Engineer: The target is an MSP domain-containing protein from Soboliphyme baturini, possibly a single domain of it: MTGLQLEPGKRVSFNAPFLAKQKTAIRLTNKENWPIMYRISLTSPKRYNIDKMNGTLAVEASTLVVIYLNALKFREGMRDVITIEYCRIPQDYSLKFDEKFLSESDVVLRRTLPVHFNL

The starting nanobody, numbered sequentially like the target, is: QVQLQESGGGLVQAGGSLRLSCAASGYTGRIDIMGWYRQAPGKEREFVAAIDDDGIIYYADSVKGRFTISRDNAKNTVYLQMNSLKPEDTAVYYCAAVLDDDSLQGYWGQGTQVTVSS

Here is the predicted structure of the unmutated complex.
Amino acid sequence: MTGLQLEPGKRVSFNAPFLAKQKTAIRLTNKENWPIMYRISLTSPKRYNIDKMNGTLAVEASTLVVIYLNALKFREGMRDVITIEYCRIPQDYSLKFDEKFLSESDVVLRRTLPVHFNL
Amino acid sequence: QVQLQESGGGLVQAGGSLRLSCAASGYTGRIDIMGWYRQAPGKEREFVAAIDDDGIIYYADSVKGRFTISRDNAKNTVYLQMNSLKPEDTAVYYCAAVLDDDSLQGYWGQGTQVTVSS
């Protein structure tokens, strides 16, 4: 697989009842041929805490992003999606995350994972 | 501030029964979910049972068929009837609740000890 590999690759899941904070993780692995910077967002950010919302990854490097779901009452129509946007870090560019650089990049790649609420 | 107060813990022989209660006070609104977790020494807190304000009930696999959860919405009180108790049920049992507010957080009681002797 090329690009940004996600494990799990199809969705993240949390189990009912949502009476206490739960956590899961996504492993990001950079399978591009160049270093990347990335940022993470959610459609409903109030429901979550994430240990890191952005970072950089060298070629073939991996990181774990831990996602906490807050306690809540599940309601029909909750449709949460996690989005990971990333771009290439050019040769000789800083290996630190730079929000402006990513936001202004002509080529921003994207991976999405729906959140599944196991009832 | 809301407070959860557990009662009904104690020492019981294996095969016996206990009934736990948890009353919420200091909150007059609706409580969306009430339930129970437990923590044995040296282990992480684990889910036991929950019941929401629509009456949907959840059990951990380890307690299904032996434990029964119920609630009295008028009293903001949840009950856990524990039958056929085993030594592995020994733990501190914590009441938990999610309020009908925008806090998006769980609230916890102080815990009540349940000890099941063989």

Analyst: All structures here, and all verdicts on whether binding rises, falls or holds, are computed rather than measured.

Engineer: If G106->A in the binder's CDR3 is the only difference from the start, does binding stay the same?

Analyst: No, it is predicted to increase, making this the best design so far. Both residues only graze target L19 and A71, so contacts don't explain the gain. Alanine may steady the loop.

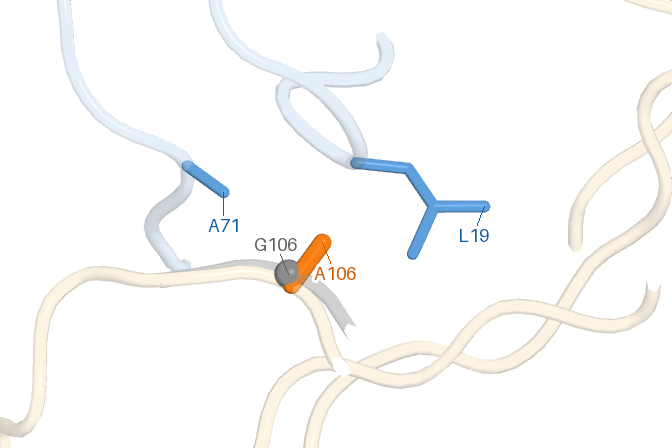
G106->A near target L19 and A71, with the old side chain gray, the new one orange and target residues blue. Here and below, any dashes link polar atoms that lie close in one sampled model; the text follows the consensus of the predictions, so the two can differ.

Engineer: What consequence do D32->Y in CDR1 and A97->G and Q105->I in CDR3 have together?

Analyst: Predicted binding becomes much weaker, so we drop them. D32 had packed against target K73 and paired with R75, while A97 and Q105 brushed target L19 and A71 respectively. The variant has no reliable pose, and no single mutation can be blamed.

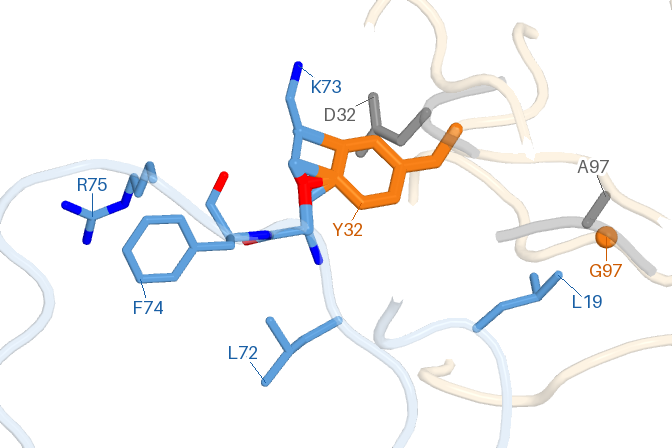
D32->Y and A97->G with target L19 and L72 through R75.

Engineer: Is the effect of I33->L in CDR1, with D53->E and Y58->W in CDR2, positive, negative or null?

Analyst: Positive for predicted affinity, and all three carry forward. I33 touched target L19 and K73, whereas leucine lies against the hydrophobic stretch P17, F18 and L19. E53 keeps the salt bridge to target K73, and W58 offers target A16 and P17 a broader ring.

The charges also rearrange: binder D32 switches from target R75 to K73, D100 pairs with K73 and D102 with R75, while D52 and D54 release K73. Better hydrophobic packing may help, but the credit belongs to the set.

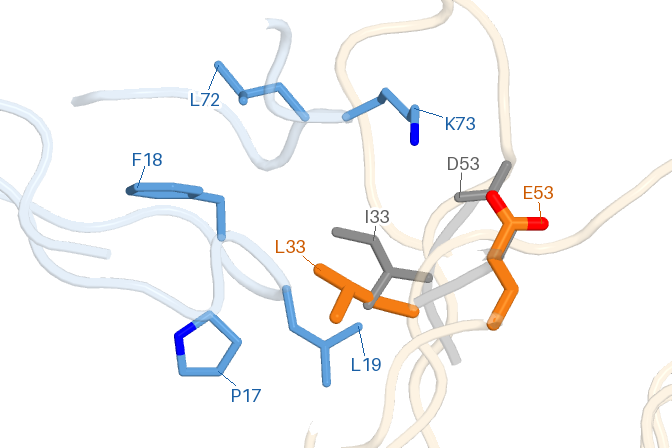
I33->L and D53->E with target P17, F18, L19, L72 and K73.

Engineer: If the binder carries W58->Y and, in CDR3, L104->G, does binding get stronger?

Analyst: No, it is predicted to weaken sharply, and no dependable pose emerges. W58 covered target A16 and P17, and L104 rested on target K46 and R47. Shrinking both may remove too much packing, so neither change stays.

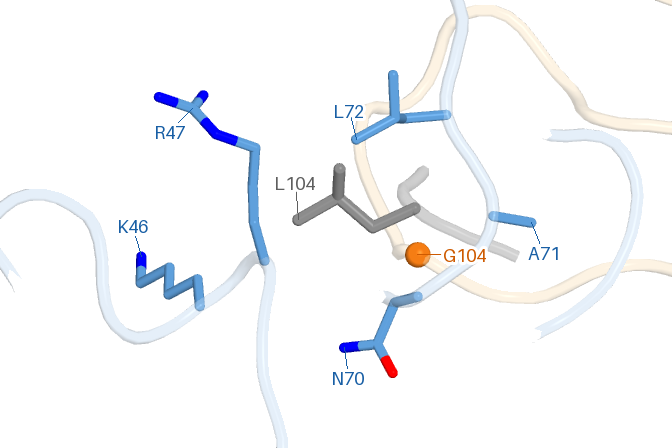
L104->G with target K46, R47, N70, A71 and L72.

Engineer: How does L104->N alone alter recognition of the target?

Analyst: Modelled recognition improves, and N104 joins the best design so far. It still packs against target R47 but leaves K46. A small polar amide may suit this charged helical patch better than leucine does.

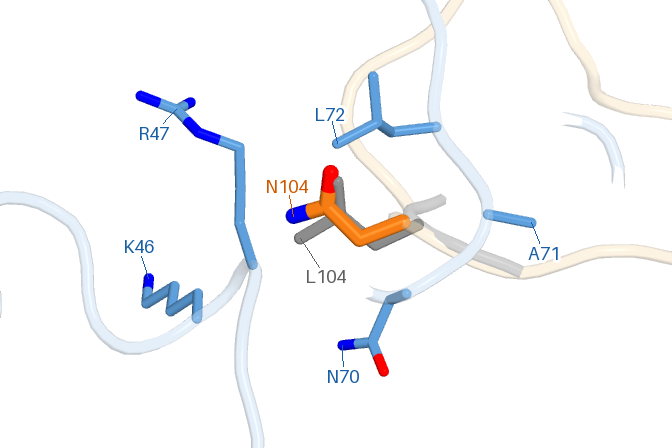
L104->N with target K46, R47, N70, A71 and L72.

Engineer: Does D102->Y in CDR3 make this a weaker binder?

Analyst: Not weaker, just about equivalent in the prediction, so D102 stays. Tyrosine trades the salt bridge with target R75 for packing against it, and binder D101 gains a backbone hydrogen bond to that arginine. These may offset the lost charge.

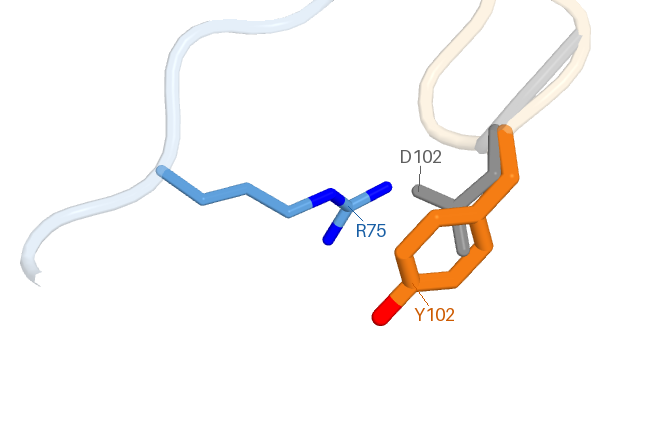
D102->Y with target R75.

Engineer: With D100->H in CDR3 as the only difference, does binding remain the same?

Analyst: No, it is expected to decrease, and we keep D100. Its salt bridge, by now with target R75, becomes a hydrogen bond. Binder D32 moves from target K73 to R75, D52 picks up K73, and L33 loses target P17 and F18. The acid may help hold the wider arrangement together.

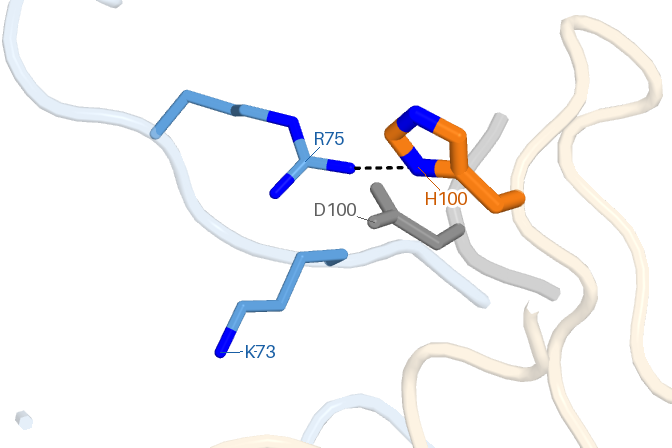
D100->H with target K73 and R75.

Engineer: What do D101->P and D102->N in CDR3 do to binding?

Analyst: Predicted binding becomes far weaker, with no trustworthy pose, and both are discarded. D101 lay lightly against target K73 and R75, and D102 paired with R75. Since tyrosine is tolerated at 102, I suspect the proline or the loss of both charges, though this round cannot separate them.

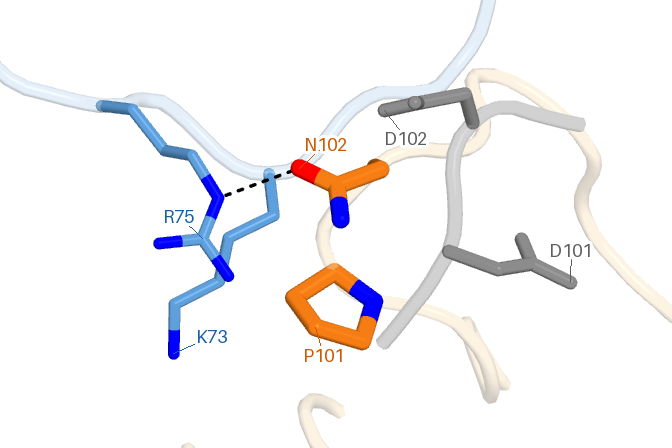
D101->P and D102->N with target K73 and R75.

Engineer: Is the effect of D32->W and G35->M, both in CDR1, positive, negative or null?

Analyst: Strongly negative in the prediction, so neither is kept. D32 packed and paired with target K73, and G35 just reached target L19. The added bulk may crowd those spots, but the pose is too uncertain to tell.

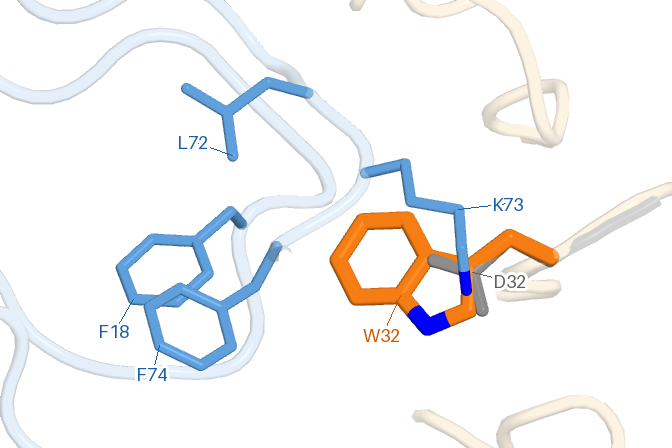
D32->W, laid onto the earlier design's pose, with target F18, L72, K73 and F74.

Engineer: If the binder carries D32->A and, in CDR2, I56->R, does it bind more strongly?

Analyst: Yes, by the prediction, and this becomes the best design so far. A32 gives up the salt bridge but still packs on target K73. I56 had no steady contact, whereas the long arginine hydrogen-bonds to the backbone of the target's terminal L119. Binder D101 also gains a backbone hydrogen bond to target R75. The acid at 32 appears dispensable here, though neither mutation is isolated.

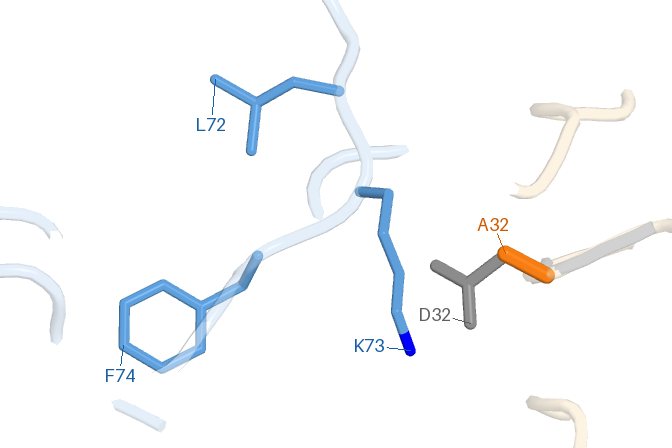
D32->A with target L72, K73 and F74.

Engineer: How do L33->W, A50->I in CDR2 and W58->M alter recognition?

Analyst: Modelled recognition worsens greatly, with no credible pose, and we keep none. All three original residues touched target P17, with L33 also reaching F18 and L19, and W58 reaching A16. Enlarging two while removing the ring from the third probably spoils a close fit.

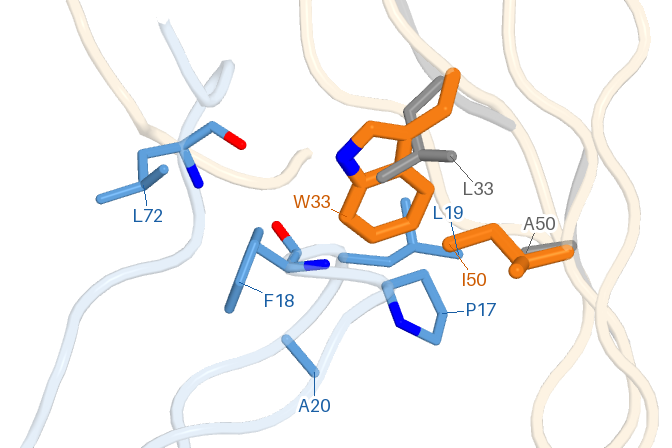
L33->W and A50->I, laid onto the earlier design's pose, with target P17 through A20 and L72.

Engineer: Do W58->Y and N104->K make it a weaker binder?

Analyst: Yes, much weaker in the prediction, so both are dropped. Y58 still meets target A16 and P17, and K104 still meets R47, but the hydrogen bonds from binder R56 to target L119 and binder D101 to target R75 disappear. Lysine beside a basic patch may be repelled, and the smaller ring may also cost something.

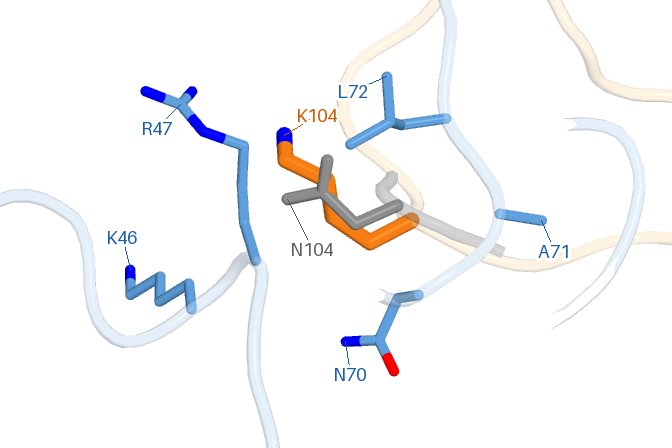
N104->K with target K46, R47, N70, A71 and L72.

Engineer: If G35->R, E53->D and, in CDR3, L99->T are the only differences, does binding hold?

Analyst: No, it is predicted to fall steeply, and none carries forward. The pose shifts. R35 hydrogen-bonds to the backbone of target L19 and packs on A71, D53 pairs with target K73 and R75, and T99 loses leucine's faint touch on K73. Binder L33 leaves target P17 and F18, and framework Y37 swaps packing on target L19 for a hydrogen bond. The new contacts seem a poor exchange for the original hydrophobic fit.

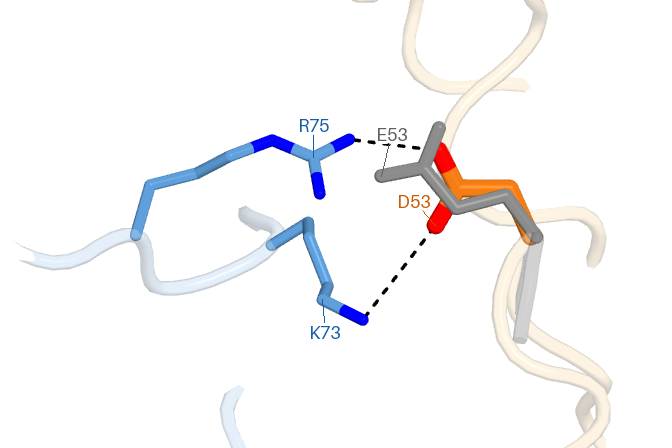
E53->D with target K73 and R75, the old binder laid onto the new pose.

Engineer: What consequence does V98->I in CDR3 have?

Analyst: Predicted binding becomes much weaker, so valine stays. Isoleucine retains target L19 and L72 and adds A71. However, binder N104 moves from target R47 to L72 and K73, D100 loses target R75, and L33 loses target F18. One extra carbon seems enough to displace the neighbours in a tight site.

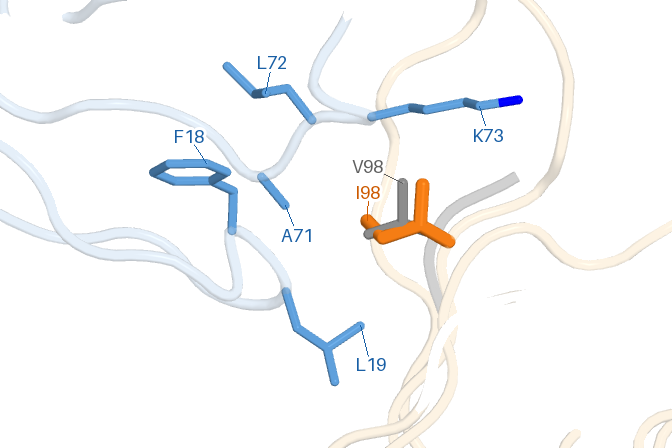
V98->I with target F18, L19, A71, L72 and K73.

Engineer: Is the effect of A32->R with Q105->W positive, negative or null?

Analyst: Heavily negative as computed, with no reliable pose, and both are set aside. A32 packed on target K73, and Q105 made a backbone-to-backbone hydrogen bond with target A71. Arginine may be repelled by target K73 and R75, or tryptophan may disturb that backbone pairing.

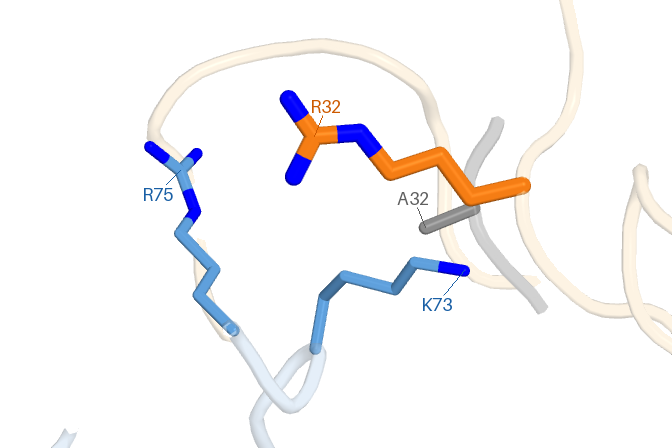
A32->R with target K73 and R75.

Engineer: If the binder carries only W58->G, does binding get stronger?

Analyst: No, it is predicted to weaken greatly, and W58 stays. Glycine removes the ring covering target A16 and P17, and no convincing pose remains. Aromatic rings pack well against proline, and this lone mutation suggests the interface depends on that cover.

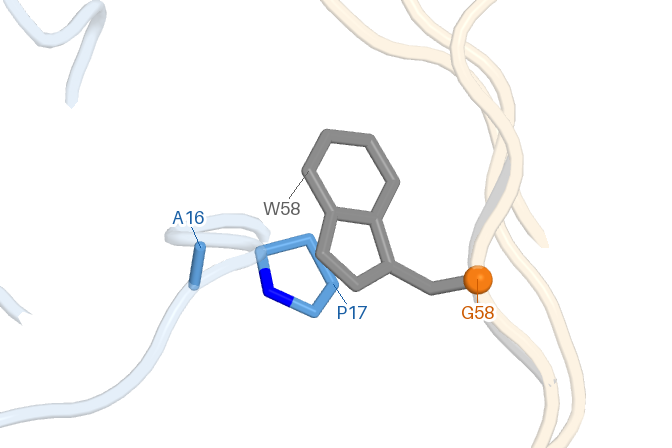
W58->G, laid onto the earlier design's pose, with target A16 and P17.

Engineer: How do E53->D, W58->Y and N104->G together alter recognition?

Analyst: Modelled recognition worsens sharply, so none is kept. D53 still pairs with target K73, joined by binder D54, and Y58 keeps target A16 and P17. G104 leaves target R47 and only skims N70 and A71. Binder R56, D101 and Q105 lose their hydrogen bonds to the target, so the smaller side chains may jointly loosen the fit.

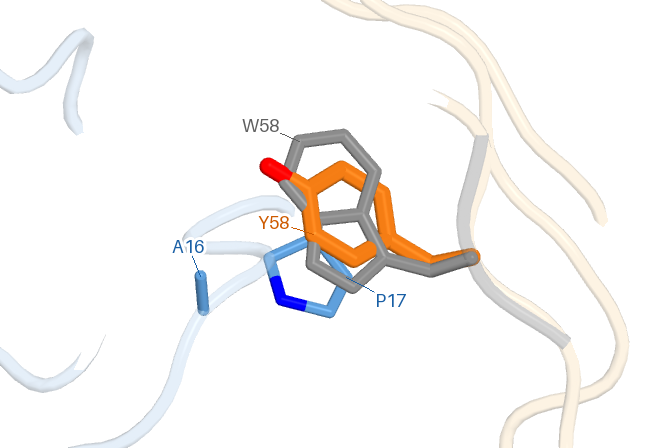
W58->Y with target A16 and P17.

Engineer: Which design is best overall?

Analyst: The one carrying D32->A, I33->L, D53->E, I56->R, Y58->W, L104->N and G106->A. It is predicted to bind far better than the start, with a confidently modelled interface: QVQLQESGGGLVQAGGSLRLSCAASGYTGRIALMGWYRQAPGKEREFVAAIDEDGRIWYADSVKGRFTISRDNAKNTVYLQMNSLKPEDTAVYYCAAVLDDDSNQAYWGQGTQVTVSS

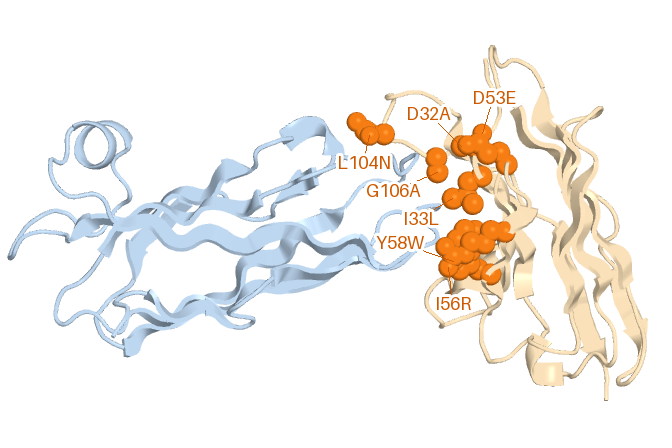
The whole final complex, with the target pale blue, the binder pale orange and side chains that differ from the start as orange spheres.

Engineer: What does this target want from a binder?

Analyst: The predictions favor a close hydrophobic fit around the target's A16 to A20 loop. Binder W58, F47 and A50 surround P17, L33 spans P17 to L19, Y37, A96 and V98 meet L19, and Y37 and W108 cover A20. They favor a large aromatic at 58, valine over isoleucine at 98, and alanine over glycine at 106.

Target K73 and R75 suit acidic partners, here binder E53, D100 and D102, although 102 tolerates tyrosine. At the edges, the predictions favor a neutral polar N104 beside target R47, and a design in which R56 and Q105 hydrogen-bond to the backbone of target L119 and A71.

They argue against enlarging 98, stripping the ring from 58 or swapping the acid at 100 for histidine. Less certainly, since those mutations come in groups, they discourage bulk at 32 and 35, glycine at 104, and positive charges facing the target's lysines and arginines.